# Tuning a nanobody against an HxlR-type helix-turn-helix protein

The target, an HTH hxlR-type domain-containing protein: MTSLSTCAAGRPHDVYDAQCPCRGILDLLADKWSALILGALEGGPMRFGELKRKLEGISPKVLTSCLRRLEDRDLVAREIFAEVPARVEYSLTALGADAAKPLQSLRDWVESNIQRFPDL

The starting nanobody: QVQLQESGGGLVQAGGSLRLSCAASGSSVRFYLMGWYRQAPGKQRELVAHSNKNGRTKYADSVKGRFTISRDNAKNTVYLQMNSLKPEDTAVYYCNAYEDLGGDRVRAYWGQGTQVTVSS

Predicted starting complex, target first:
């Protein structure tokens, strides 16, 4: 796992600075599957299969890796219930719910403006 | 494989405190979901507290503010600090670990349990 570079000394965080850690967070949030996962979870906890069905086109391998990256950054929580068999659910953390808000605006804009993109 | 060994249970008066320990051996549990469950006679086993690899904790409503889960990854050990104990906290307390196998898949490990008895 590659460590993120520190921001330039003495300056505010800046996504245009290639060494700023916020660039790594922006990269994560700008990933389409990550953005769609956060959006899907706004409606409440979901199991892996439910997410896979909602995110049409995603492979199980890609979904697993995306969920792990989001969990590693505490945007998503993986909860395990001690049932027989054990049940696993994914949900937004408070931080994840906050991050999902600007992503909702992006999705809304695309859905409202798709007719402006001919030849799709 | 992971083996879990609880210790620190016993008899204590209401209002008192106990600290349970769960020593893990066989493999590091640094990346596991670690937790404590309890089972009173005639009742189902219930979650008391868990802590994921990022330090995110969850507590049963009945113990919030009184119990604290913590982990020491250098010692491969998880603790449950139980304060302001009530007779209702009387139960066998079990340490639990879930190994993340990706997606919906987990592997569960359980300790043998330690008795906590709270007298008035």
């Amino acid at each position: 796992m590659t460590s993120l570079s520190t921001c330039a000394a003495g300056r505010p965080h800046d996504v245009y600075d290639a060494q700023c850690p916020c660039r790594g967070i922006l990269d994560l949030l700008a990933d389409k599957w990550s953005a769609l996962i956060l959006g899907a979870l706004e409606g409440g906890p979901m199991r892996f299969g439910e997410l896979k069905r909602k995110l049409e086109g995603i492979s199980p391998k890609v979904l697993t890796s995306c969920l792990r990256r989001l969990e590693d950054r505490d945007l998503v929580a993986r909860e395990i219930f001690a049932e027989v068999p054990a049940r696993v659910e994914y949900s937004l953390t408070a931080l994840g719910a906050d991050a999902a808000k600007p992503l909702q605006s992006l999705r809304d804009w695309v859905e409202s403006n798709i007719q402006r993109f001919p030849d799709l | 494989q992971v083996q879990l060994q609880e210790s620190g249970g016993g008899l204590v008066q209401a209002g008192g405190s106990l600290r349970l320990s769960c020593a893990a051996s066989g493999s590091s549990v640094r990346f596991y979901l670690m937790g404590w469950y309890r089972q009173a006679p005639g009742k189902q086993r219930e979650l008391v507290a868990h802590s994921n690899k990022n330090g995110r904790t969850k507590y049963a409503d009945s113990v919030k503010g009184r119990f604290t889960i913590s982990r020491d990854n250098a010692k491969n050990t998880v603790y449950l600090q139980m304060n302001s104990l009530k007779p209702e906290d009387t139960a066998v307390y079990y340490c639990n670990a879930y190994e993340d196998l990706g997606g919906d898949r987990v592997r569960a490990y359980w300790g043998q349990g330690t008795q906590v008895t709270v007298s008035s």

The site spans a target strand carrying Arg78, Glu79 and Ile80, a neighboring helix with Arg68, Glu71 and Asp72, and loop residues such as Asp74 and Ala82. Numbering is sequential along each chain and follows no antibody scheme. Every structure and binding effect here is computed, not measured.

## p.Leu33Gln

What does a polar side chain do at this CDR1 position? It is predicted to boost binding. Leucine only rests against the target's Ile80, while glutamine also hydrogen-bonds to that residue's backbone. An exposed strand backbone probably rewards such a partner. The mutation carries forward.

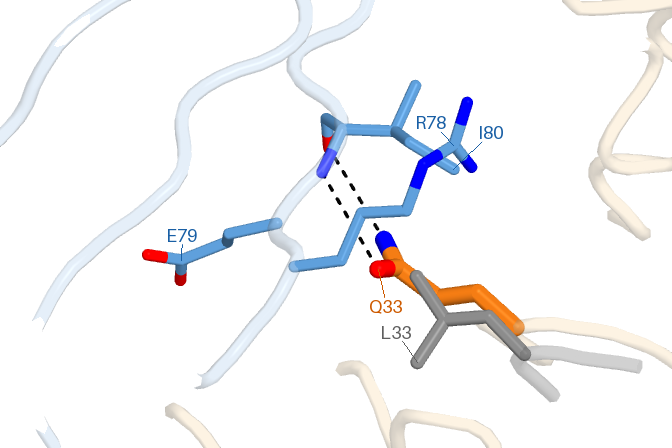
p.Leu33Gln near Arg78, Glu79 and Ile80, with the old side chain gray, the new one orange and target residues blue. Dashes in these pictures mark polar contacts in a single prediction; the discussion ignores those that don't recur across predictions.

## p.Gly103Val

How does valine fare in place of this CDR3 glycine? Predicted binding diminishes sharply. Gly103 hydrogen-bonds through its backbone to the target's Arg78 and Tyr90, whereas the mutant has no reliable placement. A branched side chain may disturb the loop in its present form.

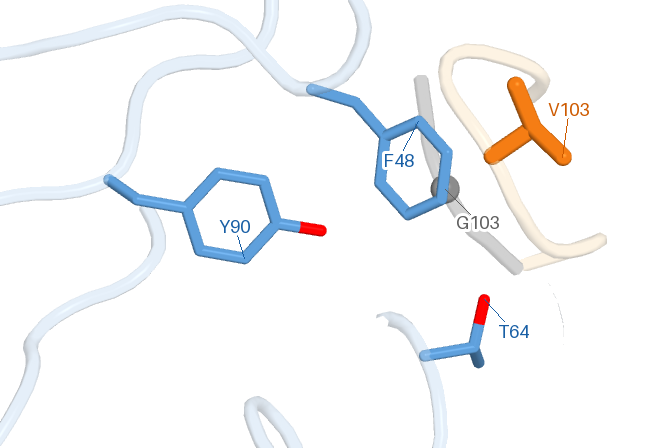
p.Gly103Val with the target's Phe48, Thr64 and Tyr90.

## p.His50Lys + p.Asn54Tyr + p.Gly102Trp

What about changing CDR2 and CDR3 together? The trio is predicted to diminish binding greatly. Beforehand, His50 hydrogen-bonds to the target's Glu79, Asn54 bonds to the backbone of Glu71, and Gly102 grazes Thr64 and Arg68. Afterward, no convincing complex forms, and no single mutation can be blamed.

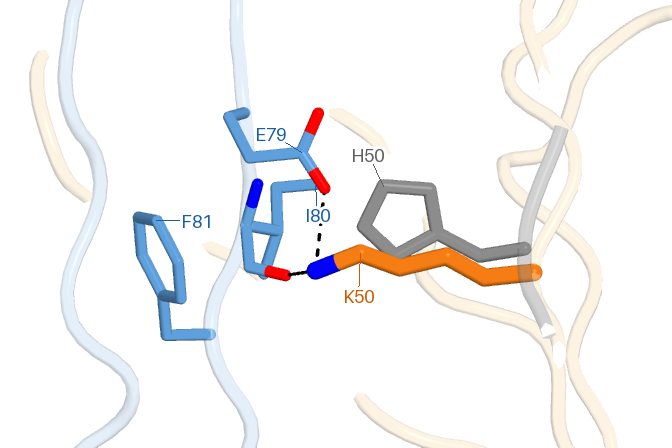
p.His50Lys with the target's Glu79, Ile80 and Phe81.

## p.Lys53Arg + p.Asp100Thr + p.Gly103Met

And this combination in the same loops? Modelled binding diminishes steeply, leaving the nanobody's position uncertain. Lys53 only brushes the target's Glu71, but Asp100 forms salt bridges with Arg68 and Arg78, which threonine cannot do. That loss is a plausible cause, though replacing Gly103 could matter too.

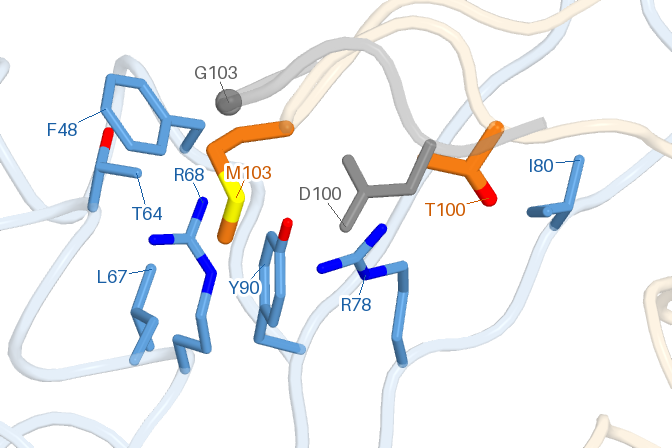
p.Gly103Met and p.Asp100Thr amid target residues including Thr64, Arg68, Arg78 and Tyr90.

## p.Arg56His

Does histidine suit this CDR2 position? A boost in binding is predicted. In the best design so far, Arg56 leans on the target's Thr93. Histidine keeps that contact and hydrogen-bonds to Asp74, which the binder's Asn54 now also touches. The compact ring seems to fit this loop better, and it stays.

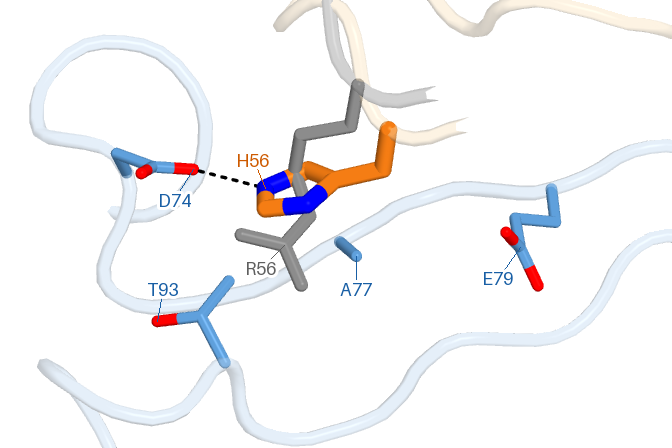
p.Arg56His with the target's Asp74, Ala77, Glu79 and Thr93.

## p.Gly103Asp

What happens with an acid at 103? It is predicted to diminish binding. Aspartate hydrogen-bonds to the target's Thr64, but glycine's backbone bonds to Arg78 and Tyr90 disappear, apparently a poor trade.

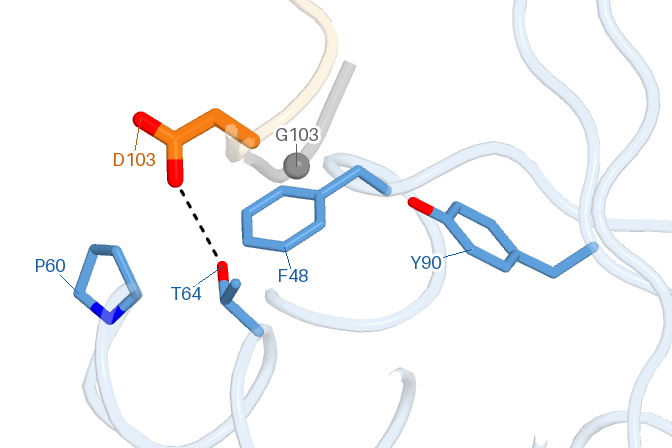
p.Gly103Asp with the target's Phe48, Pro60, Thr64 and Tyr90.

## p.Val106Leu

How does a slightly longer hydrophobic residue do in CDR3? Predicted binding is severely diminished. Val106 sits against the target's Ile80, and with leucine no dependable binding arrangement emerges. The contacts do not explain so large an effect.

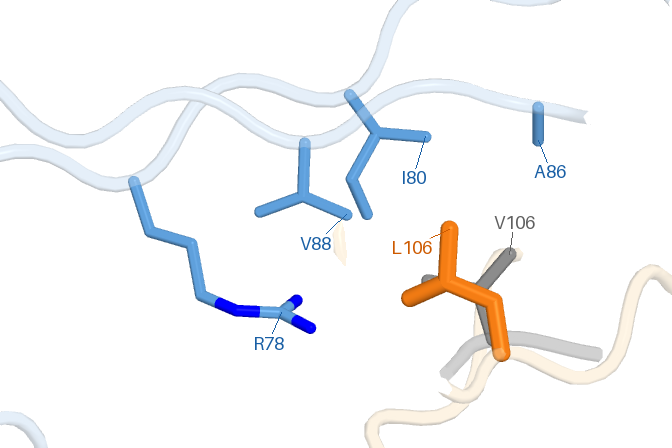
p.Val106Leu with the target's Arg78, Ile80, Ala86 and Val88.

## p.Tyr32Val

What comes of shrinking this CDR1 residue? The change is predicted to boost binding. Tyrosine has no lasting target contact, while valine nestles against Arg78, probably along its hydrocarbon stem.

Elsewhere, the framework's Tyr37 gains a hydrogen bond to the backbone of the target's Ala82, and the binder's Lys53 switches its salt bridge from Glu71 to Asp72. Asp100 also escapes the like charge of Glu71. These shifts seem to outweigh a lost bond between the binder's Asn52 and the Arg78 backbone. Val32 is kept.

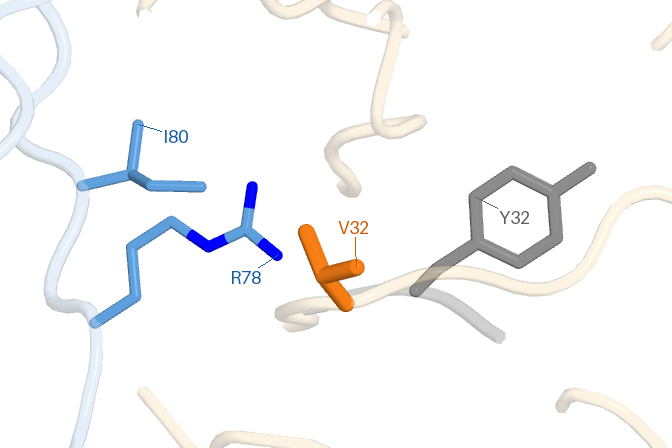
p.Tyr32Val with the target's Arg78 and Ile80.

## p.Gln33Leu

With Val32 present, what does restoring leucine do? It diminishes predicted binding. Contact with the target's Ile80 survives, but the backbone hydrogen bond goes, as do the binder's links from Val32 to Arg78, Tyr37 to Ala82's backbone and His50 to Glu79. Glutamine may help align its neighbors along the strand.

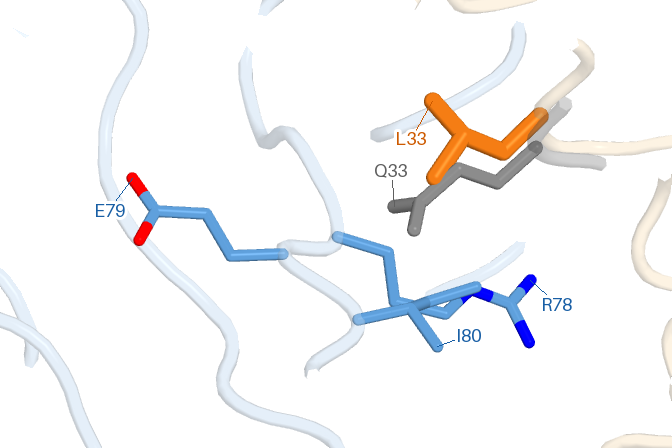
p.Gln33Leu with the target's Arg78, Glu79 and Ile80.

## p.Tyr98Ile

Can isoleucine stand in for this CDR3 tyrosine? Binding is predicted to diminish. Either residue touches the target's Ile80, and the binder's His50 even gains a bond to its backbone. However, Val32 leaves Arg78 and Lys58 loses its salt bridge to Glu79, suggesting that the ring supports the wider fit.

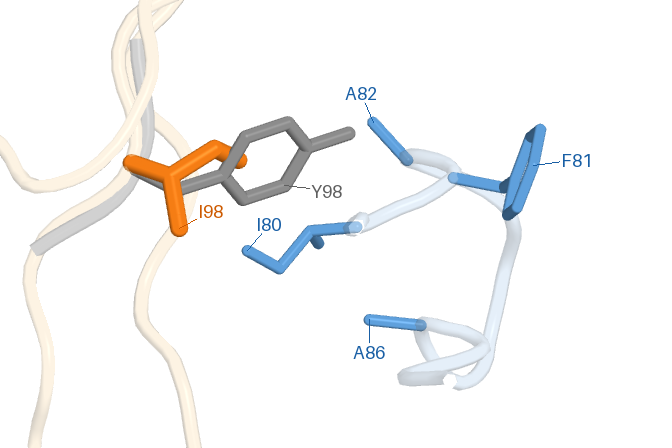
p.Tyr98Ile with the target's Ile80, Phe81, Ala82 and Ala86.

## p.Val29Ile + p.Gln33Leu + p.His56Arg

What if a CDR1 swap accompanies two reversions? Together they are predicted to diminish binding. Position 29 makes no steady contact either way. Arg56 replaces histidine's hydrogen bond and packing at the target's Asp74 with a salt bridge, while Leu33 gives up the Ile80 backbone bond. The other losses mirror p.Gln33Leu alone, making it a likely contributor.

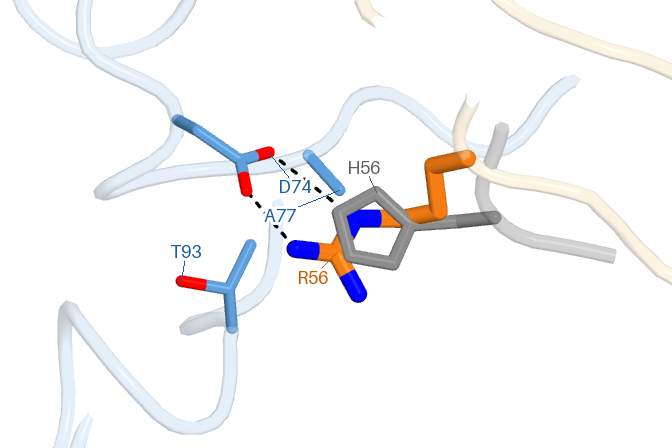
p.His56Arg with the target's Asp74, Ala77 and Thr93.

## p.Gly102Pro

Does stiffening CDR3 here matter? Predicted binding is essentially unchanged, so glycine stays. Gly102 only skims the target's Thr64 and Arg68, and proline makes no persistent contact. The binder's Gly103 loses backbone bonds to Thr64 and Tyr90, and Lys58 its Glu79 salt bridge, without evident cost.

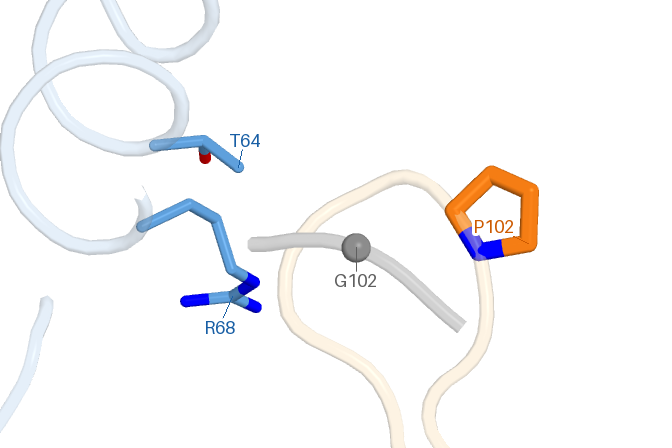
p.Gly102Pro with the target's Thr64 and Arg68.

## p.Asn54Asp

What does turning this CDR2 amide into an acid do? The model predicts diminished binding. Asn54 hydrogen-bonds to the target's Asp74 and to the backbone of Glu71. Aspartate lacks the amide's donor group and puts a negative charge beside Asp74, so repulsion probably replaces attraction.

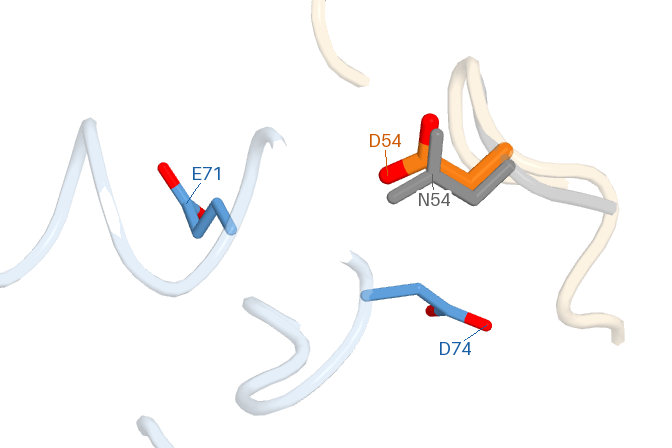
p.Asn54Asp with the target's Glu71 and Asp74.

## p.Gly102Trp

Is there room for tryptophan at 102? Binding is predicted to hold about level, and the mutation is not adopted. Glycine's glancing contact with the target's Thr64 and Arg68 vanishes, and the large ring finds no regular partner. This hints that the CDR2 mutations were behind the earlier loss with p.His50Lys + p.Asn54Tyr + p.Gly102Trp.

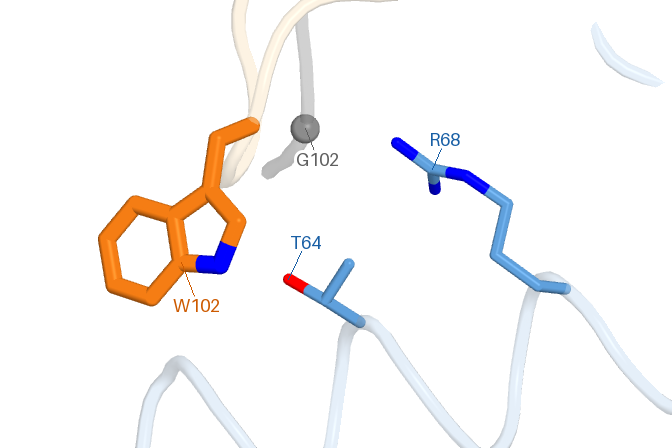
p.Gly102Trp with the target's Thr64 and Arg68.

## p.Gly103Val + p.Asp104Glu + p.Val106Leu

How do three nearby CDR3 mutations behave together? They are predicted to boost binding, and all carry forward. Val103 exchanges glycine's backbone bonds to the target's Thr64, Arg68 and Tyr90 for packing against Pro60 and Thr64. Glu104 touches Phe48 as aspartate did, and Leu106 retains Ile80 but lets go of Val88. The binder's His50 adds contacts with Phe81 and the Ile80 backbone.

Val103 and Leu106 each sharply diminished predicted binding alone, in earlier designs. The loop may accommodate them only as a set, or mutations adopted since may help. None can take individual credit.

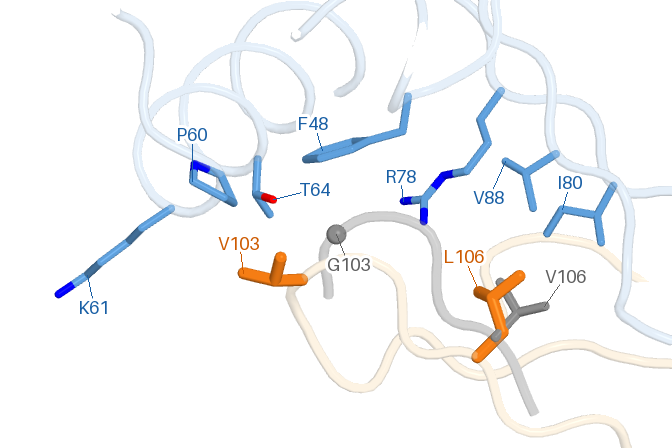
p.Gly103Val and p.Val106Leu amid target residues including Phe48, Pro60, Thr64, Ile80 and Val88.

## p.Asp100Glu

What about lengthening the acid at 100? Computed binding diminishes. Glutamate keeps the salt bridges to the target's Arg68 and Arg78, but the binder's His50 stops packing against Glu79, and Asn54 against Asp74. The extra length may nudge CDR2 out of place.

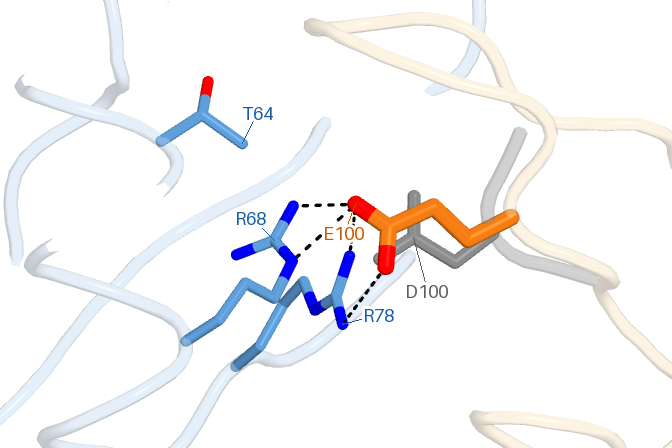
p.Asp100Glu with the target's Thr64, Arg68 and Arg78.

## The resulting design

The best candidate overall carries p.Tyr32Val + p.Leu33Gln + p.Arg56His + p.Gly103Val + p.Asp104Glu + p.Val106Leu. It is predicted to bind far better than the starting nanobody, with a confidently modelled interface.

Its sequence: QVQLQESGGGLVQAGGSLRLSCAASGSSVRFVQMGWYRQAPGKQRELVAHSNKNGHTKYADSVKGRFTISRDNAKNTVYLQMNSLKPEDTAVYYCNAYEDLGVERLRAYWGQGTQVTVSS

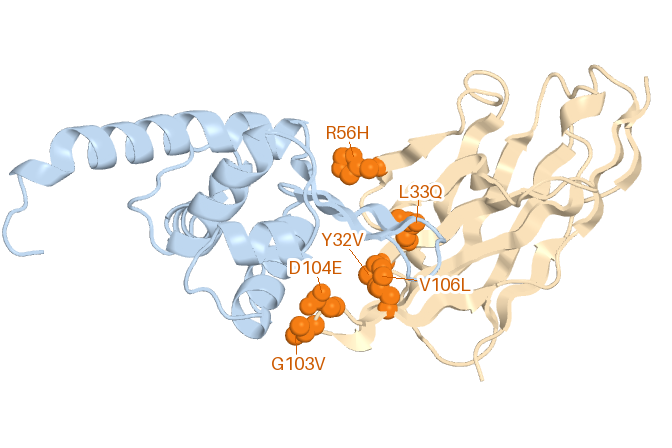
The whole final complex, with the target pale blue, the binder pale orange and side chains that differ from the start as orange spheres.

## What this target wants

Along the target's strand, the predictions favor packing combined with hydrogen bonds. The binder's Gln33 and His50 bond to the Ile80 backbone, Tyr98 and Leu106 cover its side chain, and a small hydrophobic Val32 meets Arg78. Framework residues Tyr37 and Trp110 hold Ala82.

The target's Arg68 and Arg78 are best served by a short acid, Asp100. Its acidic patch at Glu71, Asp72 and Asp74 suits a positive Lys53 and the hydrogen-bonding Asn54 and His56. In CDR3, Val103 against Pro60 and Thr64 is favored in company with Glu104 and Leu106, while position 102 tolerates proline or tryptophan without gain.

The predictions argue against an acid at 54, leucine at 33, isoleucine at 98 and a longer acid at 100. They also discourage changing 103 or 106 in isolation, since this loop appears best judged as a whole.